Client: The target is a Bacillus transition state regulator.

Its sequence: MKSLGLVRKVDDLGRVVLPKELRDVLNIKHKDSIEIFREDEMIILRKYKPEGCIITGESSGQIMSLSGGIKLSYEGAEIISQEIKDKLKNGSLG

The starting minibinder: HLGVTAVARGGELTIRAPPYLLALFDRMVAAWQRAVAIGSRRLERRAENNIFEFLSILTMYANGKISAREFLARVDEQDRIERRIARELRRQ

Consultant: All structures and binding changes here are computed predictions, not measurements.

Client: The first round is I15L. Binder strand residue I15 makes a backbone hydrogen bond with target I43. True or false: the variant is predicted to bind less tightly than the starting design.

Consultant: False; predicted binding is roughly equal, so the start remains the running best. Leucine keeps the bond, which involves no side-chain atoms.

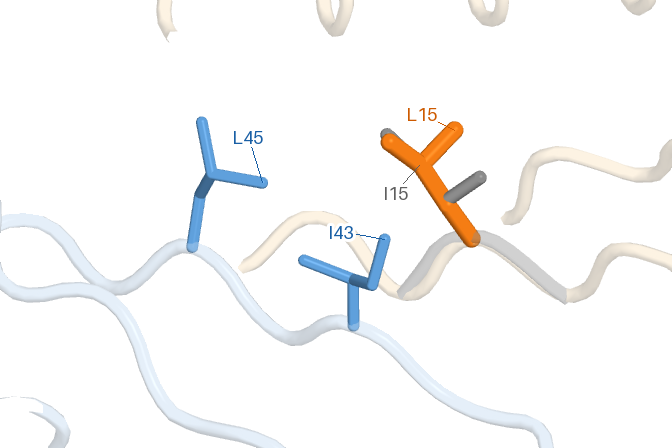
I15L near target I43 and L45, with the old binder laid onto the new pose, the old side chain gray, the new orange and target residues blue. In every panel, a dashed line is a polar contact in that particular model; some don't hold up in repeat predictions, and the text doesn't count them.

Client: Does Q33R, at a first-helix position with no steady target contact, give better predicted affinity than the running best has?

Consultant: No, about equal, and it is dropped. Arginine hydrogen-bonds to the backbone of target L4, but pinning down a flexible side chain may cost what the bond earns.

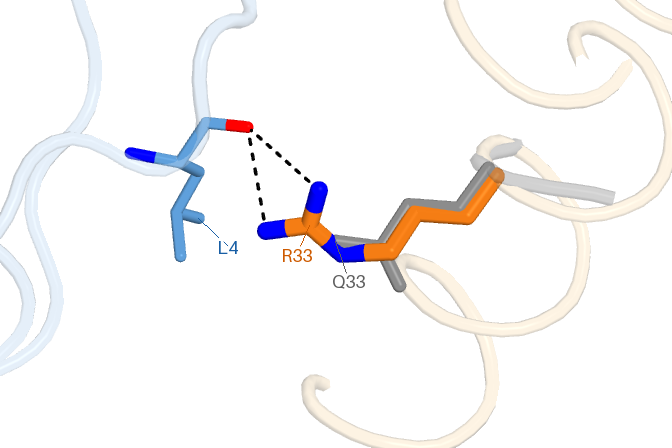
Q33R beside target L4.

Client: Next is I15L/E48A/S56F/I57V. Binder I15 bonds to target I43. On the binder's second helix, E48 forms a salt bridge with target R8, S56 touches target P19 and L22, and I57 has no steady partner. Gain, loss or no change?

Consultant: A predicted gain, and all four carry forward. F56 reaches target L13, V16, V17, L18, P19, L22 and I34. L15 adds target L45, A48 touches R8 without the bridge, and V57 stays uninvolved. Filling that hydrophobic pocket with a ring is the likeliest reason, though this round doesn't isolate it.

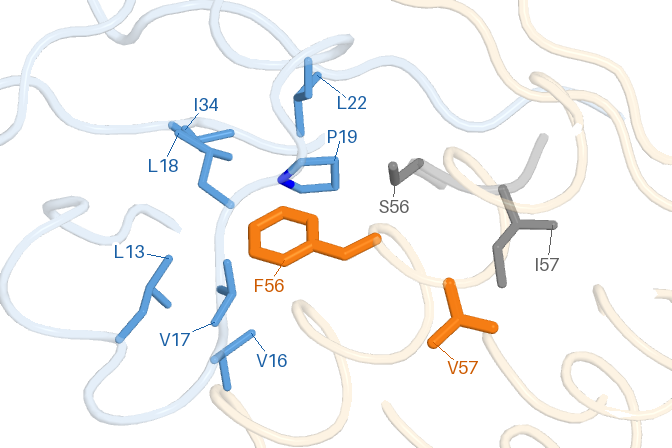
S56F and I57V with target L13, V16, V17, L18, P19, L22 and I34.

Client: In the new running best, binder E44 pairs with target R8, and F52 rests against target L6, R8, L13, I34 and I36. Would E44A/F52Y be expected to raise or lower binding?

Consultant: Lower it, most likely. A44 loses the salt bridge, and Y52 keeps only target I36. The missing charge or a hydroxyl in greasy surroundings could be responsible.

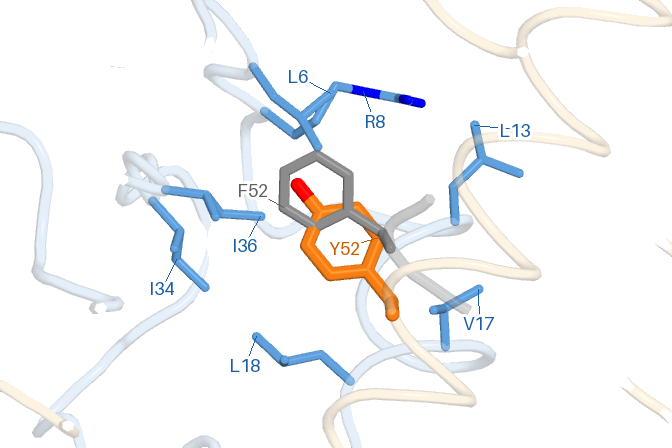
F52Y among target L6, R8, L13, I34 and I36.

Client: Binder loop residue G11 grazes target V25, L26, R46 and K47, while A48 touches target R8. Would G11P/A48L bind less well than the running best?

Consultant: Yes, less well in the prediction. P11 makes a backbone bond with target K47 and L48 adds target L6, but binder F52 and F56 both lose contacts. The additions may shift those rings out of place.

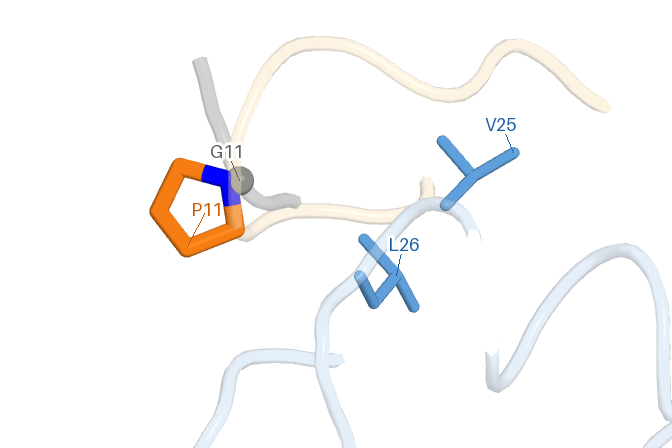
G11P near target V25 and L26.

Client: Now E12T/L13F/R45K/F52L. Binder E12 touches target I44 and pairs with R46; binder L13 touches target L22 and V25 and bonds to L45's backbone. Binder R45 bonds to target D12's backbone, and F52 covers the patch around target L6. True or false: predicted binding is weaker.

Consultant: True, it is predicted weaker. T12 loses the salt bridge, K45 loses its bond, and L52 retains only target R8 and L13. F13 keeps its backbone bond and meets target L22, L26 and L45, apparently without making up for the losses.

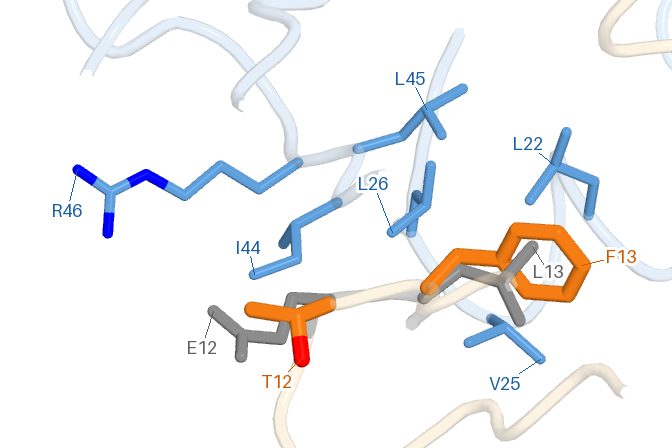
L13F and E12T with target L22, V25, L26, I44, L45 and R46.

Client: Binder L55 lies against target I36, I43 and L45, and F56 fills its pocket. Does L55V/F56A improve on the running best's affinity?

Consultant: No, predicted affinity is poorer. V55 touches target L22 and L45, and A56 only target P19 and L22. Shrinking both probably leaves hydrophobic space unfilled.

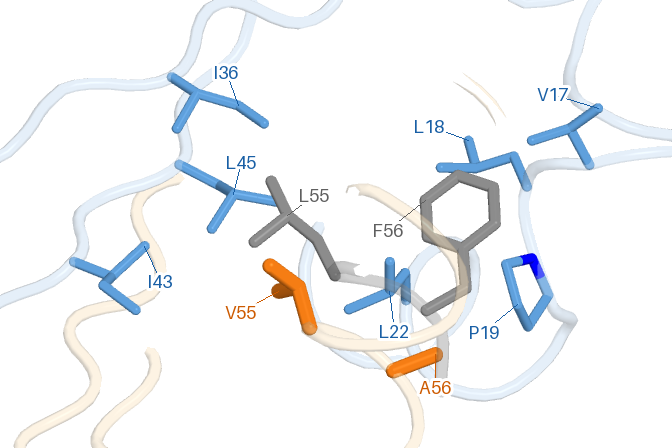
F56A and L55V with target P19, L22, I36, I43 and L45.

Client: Gain, loss or no change from E12Y, replacing the glutamate that meets target I44 and R46?

Consultant: No change is predicted, so the running best stands. Tyrosine keeps both neighbours and adds target M1, perhaps trading the salt bridge for packing of similar worth.

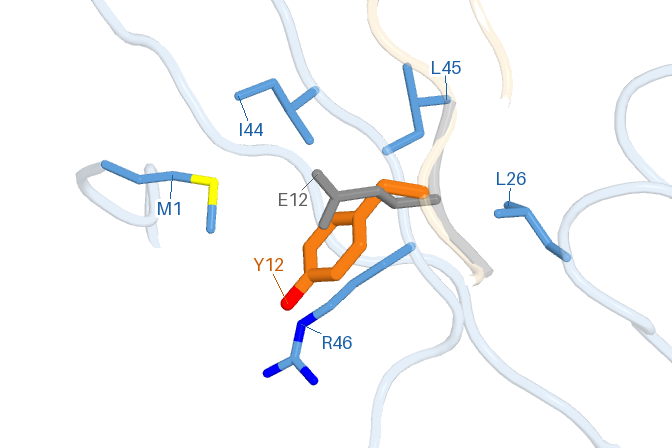
E12Y with target M1, I44 and R46.

Client: Binder L13 sits against target L22 and V25, and binder D26 forms a salt bridge with target R38. Should L13N/D26E raise or lower binding?

Consultant: Lower it sharply, most likely. No reliable bound arrangement emerges, so the new contacts are unknown. A polar asparagine may disrupt the strand's hydrophobic face, though the longer acid could also contribute.

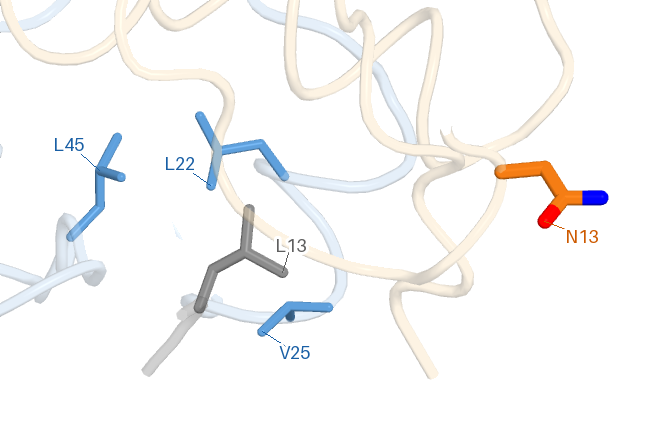
L13N laid onto the earlier design's pose, near target L22, V25 and L45.

Client: Take E12F/T14V/E44S/F52H. Binder E12 and E44 pair with target R46 and R8, T14 touches target M42 and I44, and F52 covers its hydrophobic patch. Would this bind less well than the running best?

Consultant: Yes, it is expected to. F12 adds target M1 and V14 keeps its neighbours, but both salt bridges go. H52 hydrogen-bonds to target R8 while leaving target L13, I34 and I36, plausibly a poor exchange.

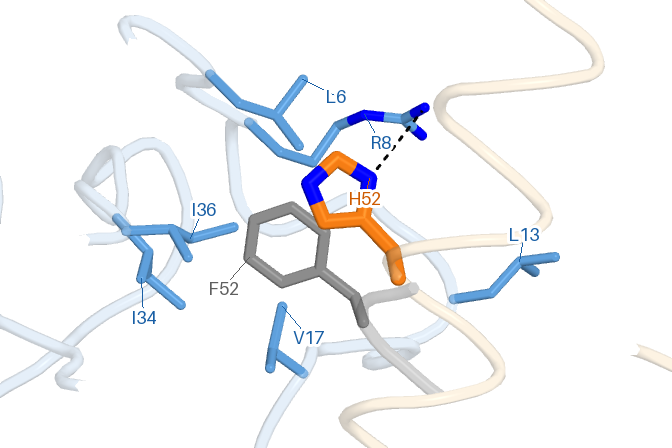
F52H among target L6, R8, L13, V17, I34 and I36.

Client: E12V/F25R replaces target R46's partner and a first-helix ring lying against target L4, R38 and I43. True or false: it binds less tightly.

Consultant: True, far less tightly by prediction, and the binder can't be placed with confidence. I suspect arginine fares badly beside positive R38 and hydrophobic I43, but E12V's share is unknown.

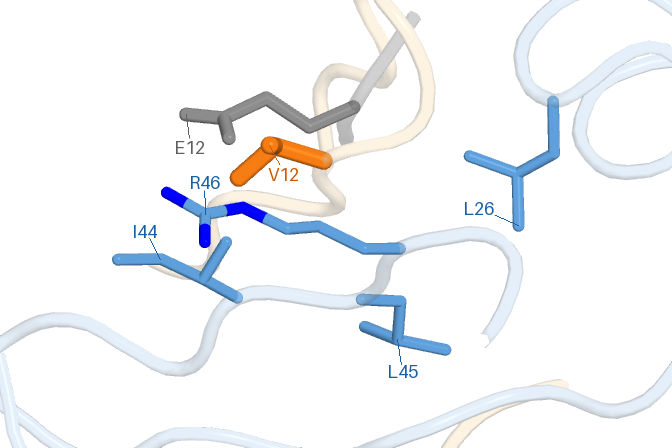
E12V laid onto the earlier design's pose, near target I44 and R46.

Client: Does T14I, on the binder strand against target M42 and I44, give better affinity?

Consultant: No, computed affinity is about equal, and T14 stays. Isoleucine touches the same pair, so extra hydrophobicity seems to buy little here.

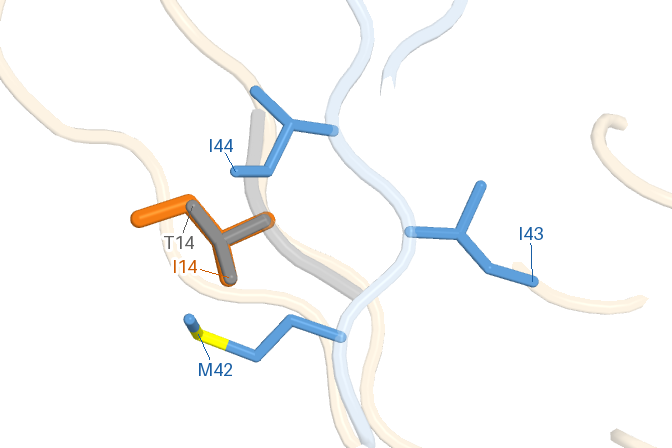
T14I with target M42, I43 and I44.

Client: Next, A8L/E12Q/L15E/E44A. Binder A8 touches target V25, L15 meets target I43 and L45, and the glutamates pair with target R46 and R8. Gain, loss or no change?

Consultant: A large predicted loss, with no trustworthy pose to inspect. Putting a charge against hydrophobic residues at position 15 is a plausible cause, as is removing the salt bridges.

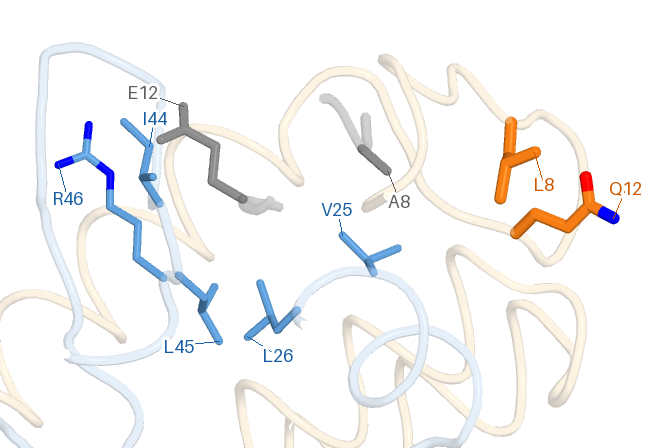
E12Q and A8L laid onto the earlier design's pose, near target V25, I44 and R46.

Client: Would F56M alone be expected to raise or lower binding? That ring spans the pocket lined by target L13, V16 through P19, L22 and I34.

Consultant: Lower it, most likely. Methionine retains only target V17. Hydrophobicity alone seems insufficient; the pocket appears to prefer a broad, rigid ring.

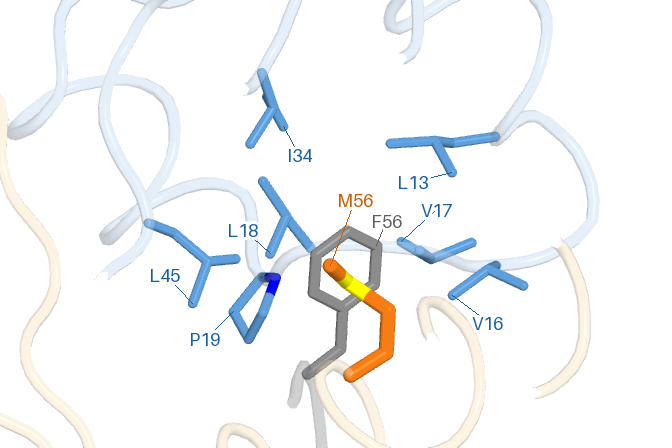
F56M with target L13, V16, V17, L18, P19 and I34.

Client: With binder A8 on target V25 and L15 on target L45, would A8S/L15Y bind less well than the running best?

Consultant: Yes, less well as modelled. S8 keeps V25, and Y15 keeps its backbone bond but leans on target I43 instead of L45. Binder L55 and F56 lose contacts, suggesting that added bulk disturbs the neighbouring helix.

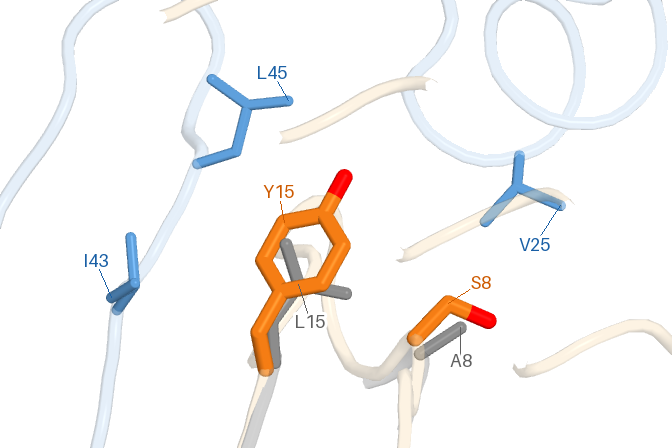
L15Y and A8S with target V25, I43 and L45.

Client: E44H/F56Y changes target R8's salt-bridge partner and the pocket ring. True or false: it binds less tightly.

Consultant: True, according to the prediction. H44 only brushes R8, and Y56 holds just target P19. The pocket may resist burying a hydroxyl, although the lost bridge could matter too.

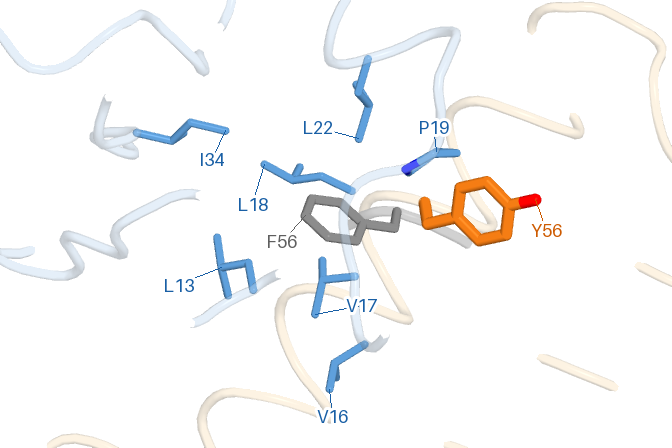
F56Y with target L13, V16, L18, P19, L22 and I34.

Client: Binder loop residue K65 forms a salt bridge with target E21. Does K65E give better affinity than the running best has?

Consultant: Yes, better predicted affinity, making it the running best. E65 lies against target K20 and hydrogen-bonds to its backbone. Elsewhere, binder A8, L15 and F56 gain packing with target E21, I43 and L45, respectively. The acid may suit K20's positive charge and let the binder settle more snugly.

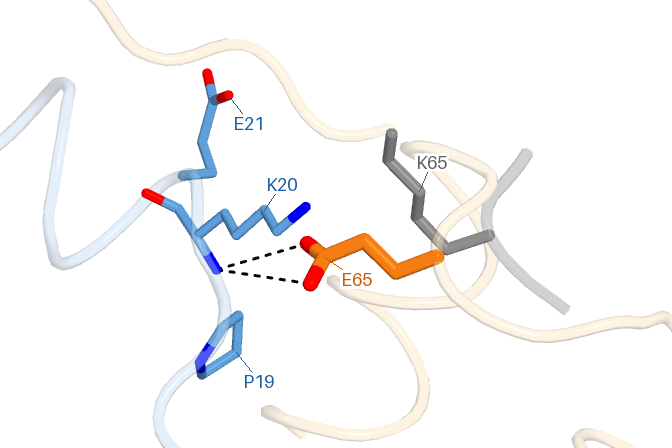
K65E with target P19, K20 and E21.

Client: Gain, loss or no change from E12Y/L55A? Binder E12 meets target I44 and R46, and L55 touches target I36, I43 and L45.

Consultant: A predicted gain, and both carry forward. Y12 gives up the salt bridge and adds target M1, while A55 keeps only target L45. The contacts don't readily explain it. E12Y alone is neutral on the earlier running best, so the benefit may come from L55A or from the combination.

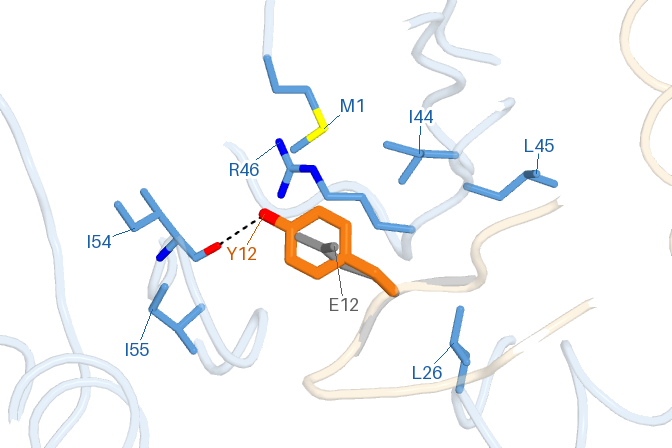
E12Y near target M1, I44 and R46, with the old binder laid onto the new pose.

Client: Binder A8 now touches target E21 and V25, and F56's pocket includes target L45. Would A8R/F56W be expected to raise or lower binding?

Consultant: Lower it greatly, most likely. Binder R8 keeps target V25, W56 keeps every pocket partner except L45, and E65 stops packing against target K20. Such modest shifts don't account for the drop, though either larger side chain might cause crowding.

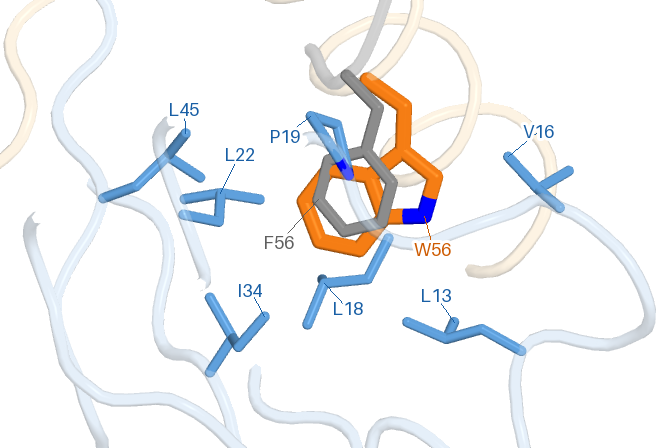
F56W with target L13, V16, L18, P19, L22, I34 and L45.

Client: Which design is best overall?

Consultant: The one carrying E12Y/I15L/E48A/L55A/S56F/I57V/K65E. It is predicted to bind far better than the start, with a confidently modelled interface.

Its sequence: HLGVTAVARGGYLTLRAPPYLLALFDRMVAAWQRAVAIGSRRLERRAANNIFEFAFVLTMYANGEISAREFLARVDEQDRIERRIARELRRQ

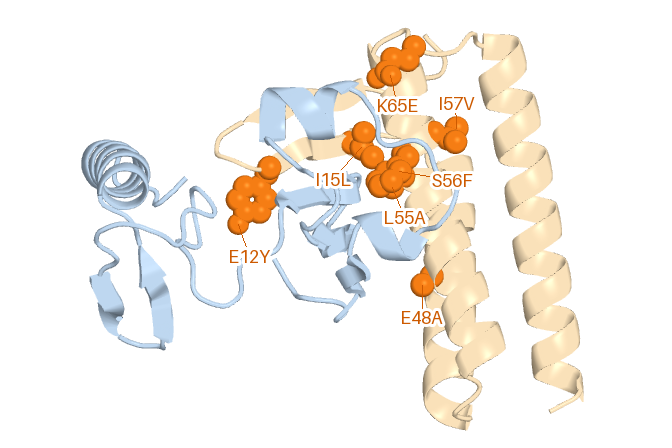
The final complex, with the target pale blue, the binder pale orange and side chains that differ from the start as orange spheres.

Client: What does this target want from a binder?

Consultant: The predictions favor a binder strand whose backbone pairs with target I43 and L45, with aliphatic side chains at binder positions 13 and 15. Position 14 accepts threonine or isoleucine, and 12 glutamate or tyrosine.

On the second helix, they favor phenylalanine at 52, against target L6, I34 and I36, and at 56, in the pocket around target L18, P19 and L22. Neighbouring 55 can be as small as alanine, at least alongside Y12. The best design also keeps binder F25 against target I43, and binder D26 and E44 paired with target R38 and R8, though none is tested alone. Glutamate at 65, beside target K20, helps by itself.

They disfavor methionine at 56, and every other variant replacing either second-helix phenylalanine also loses. The steepest predicted losses accompany polar or charged residues at 13, 15 or 25, or added bulk at 8 and 56 together. Those all come in combinations, so treat them as patterns to avoid, with individual blame unsettled.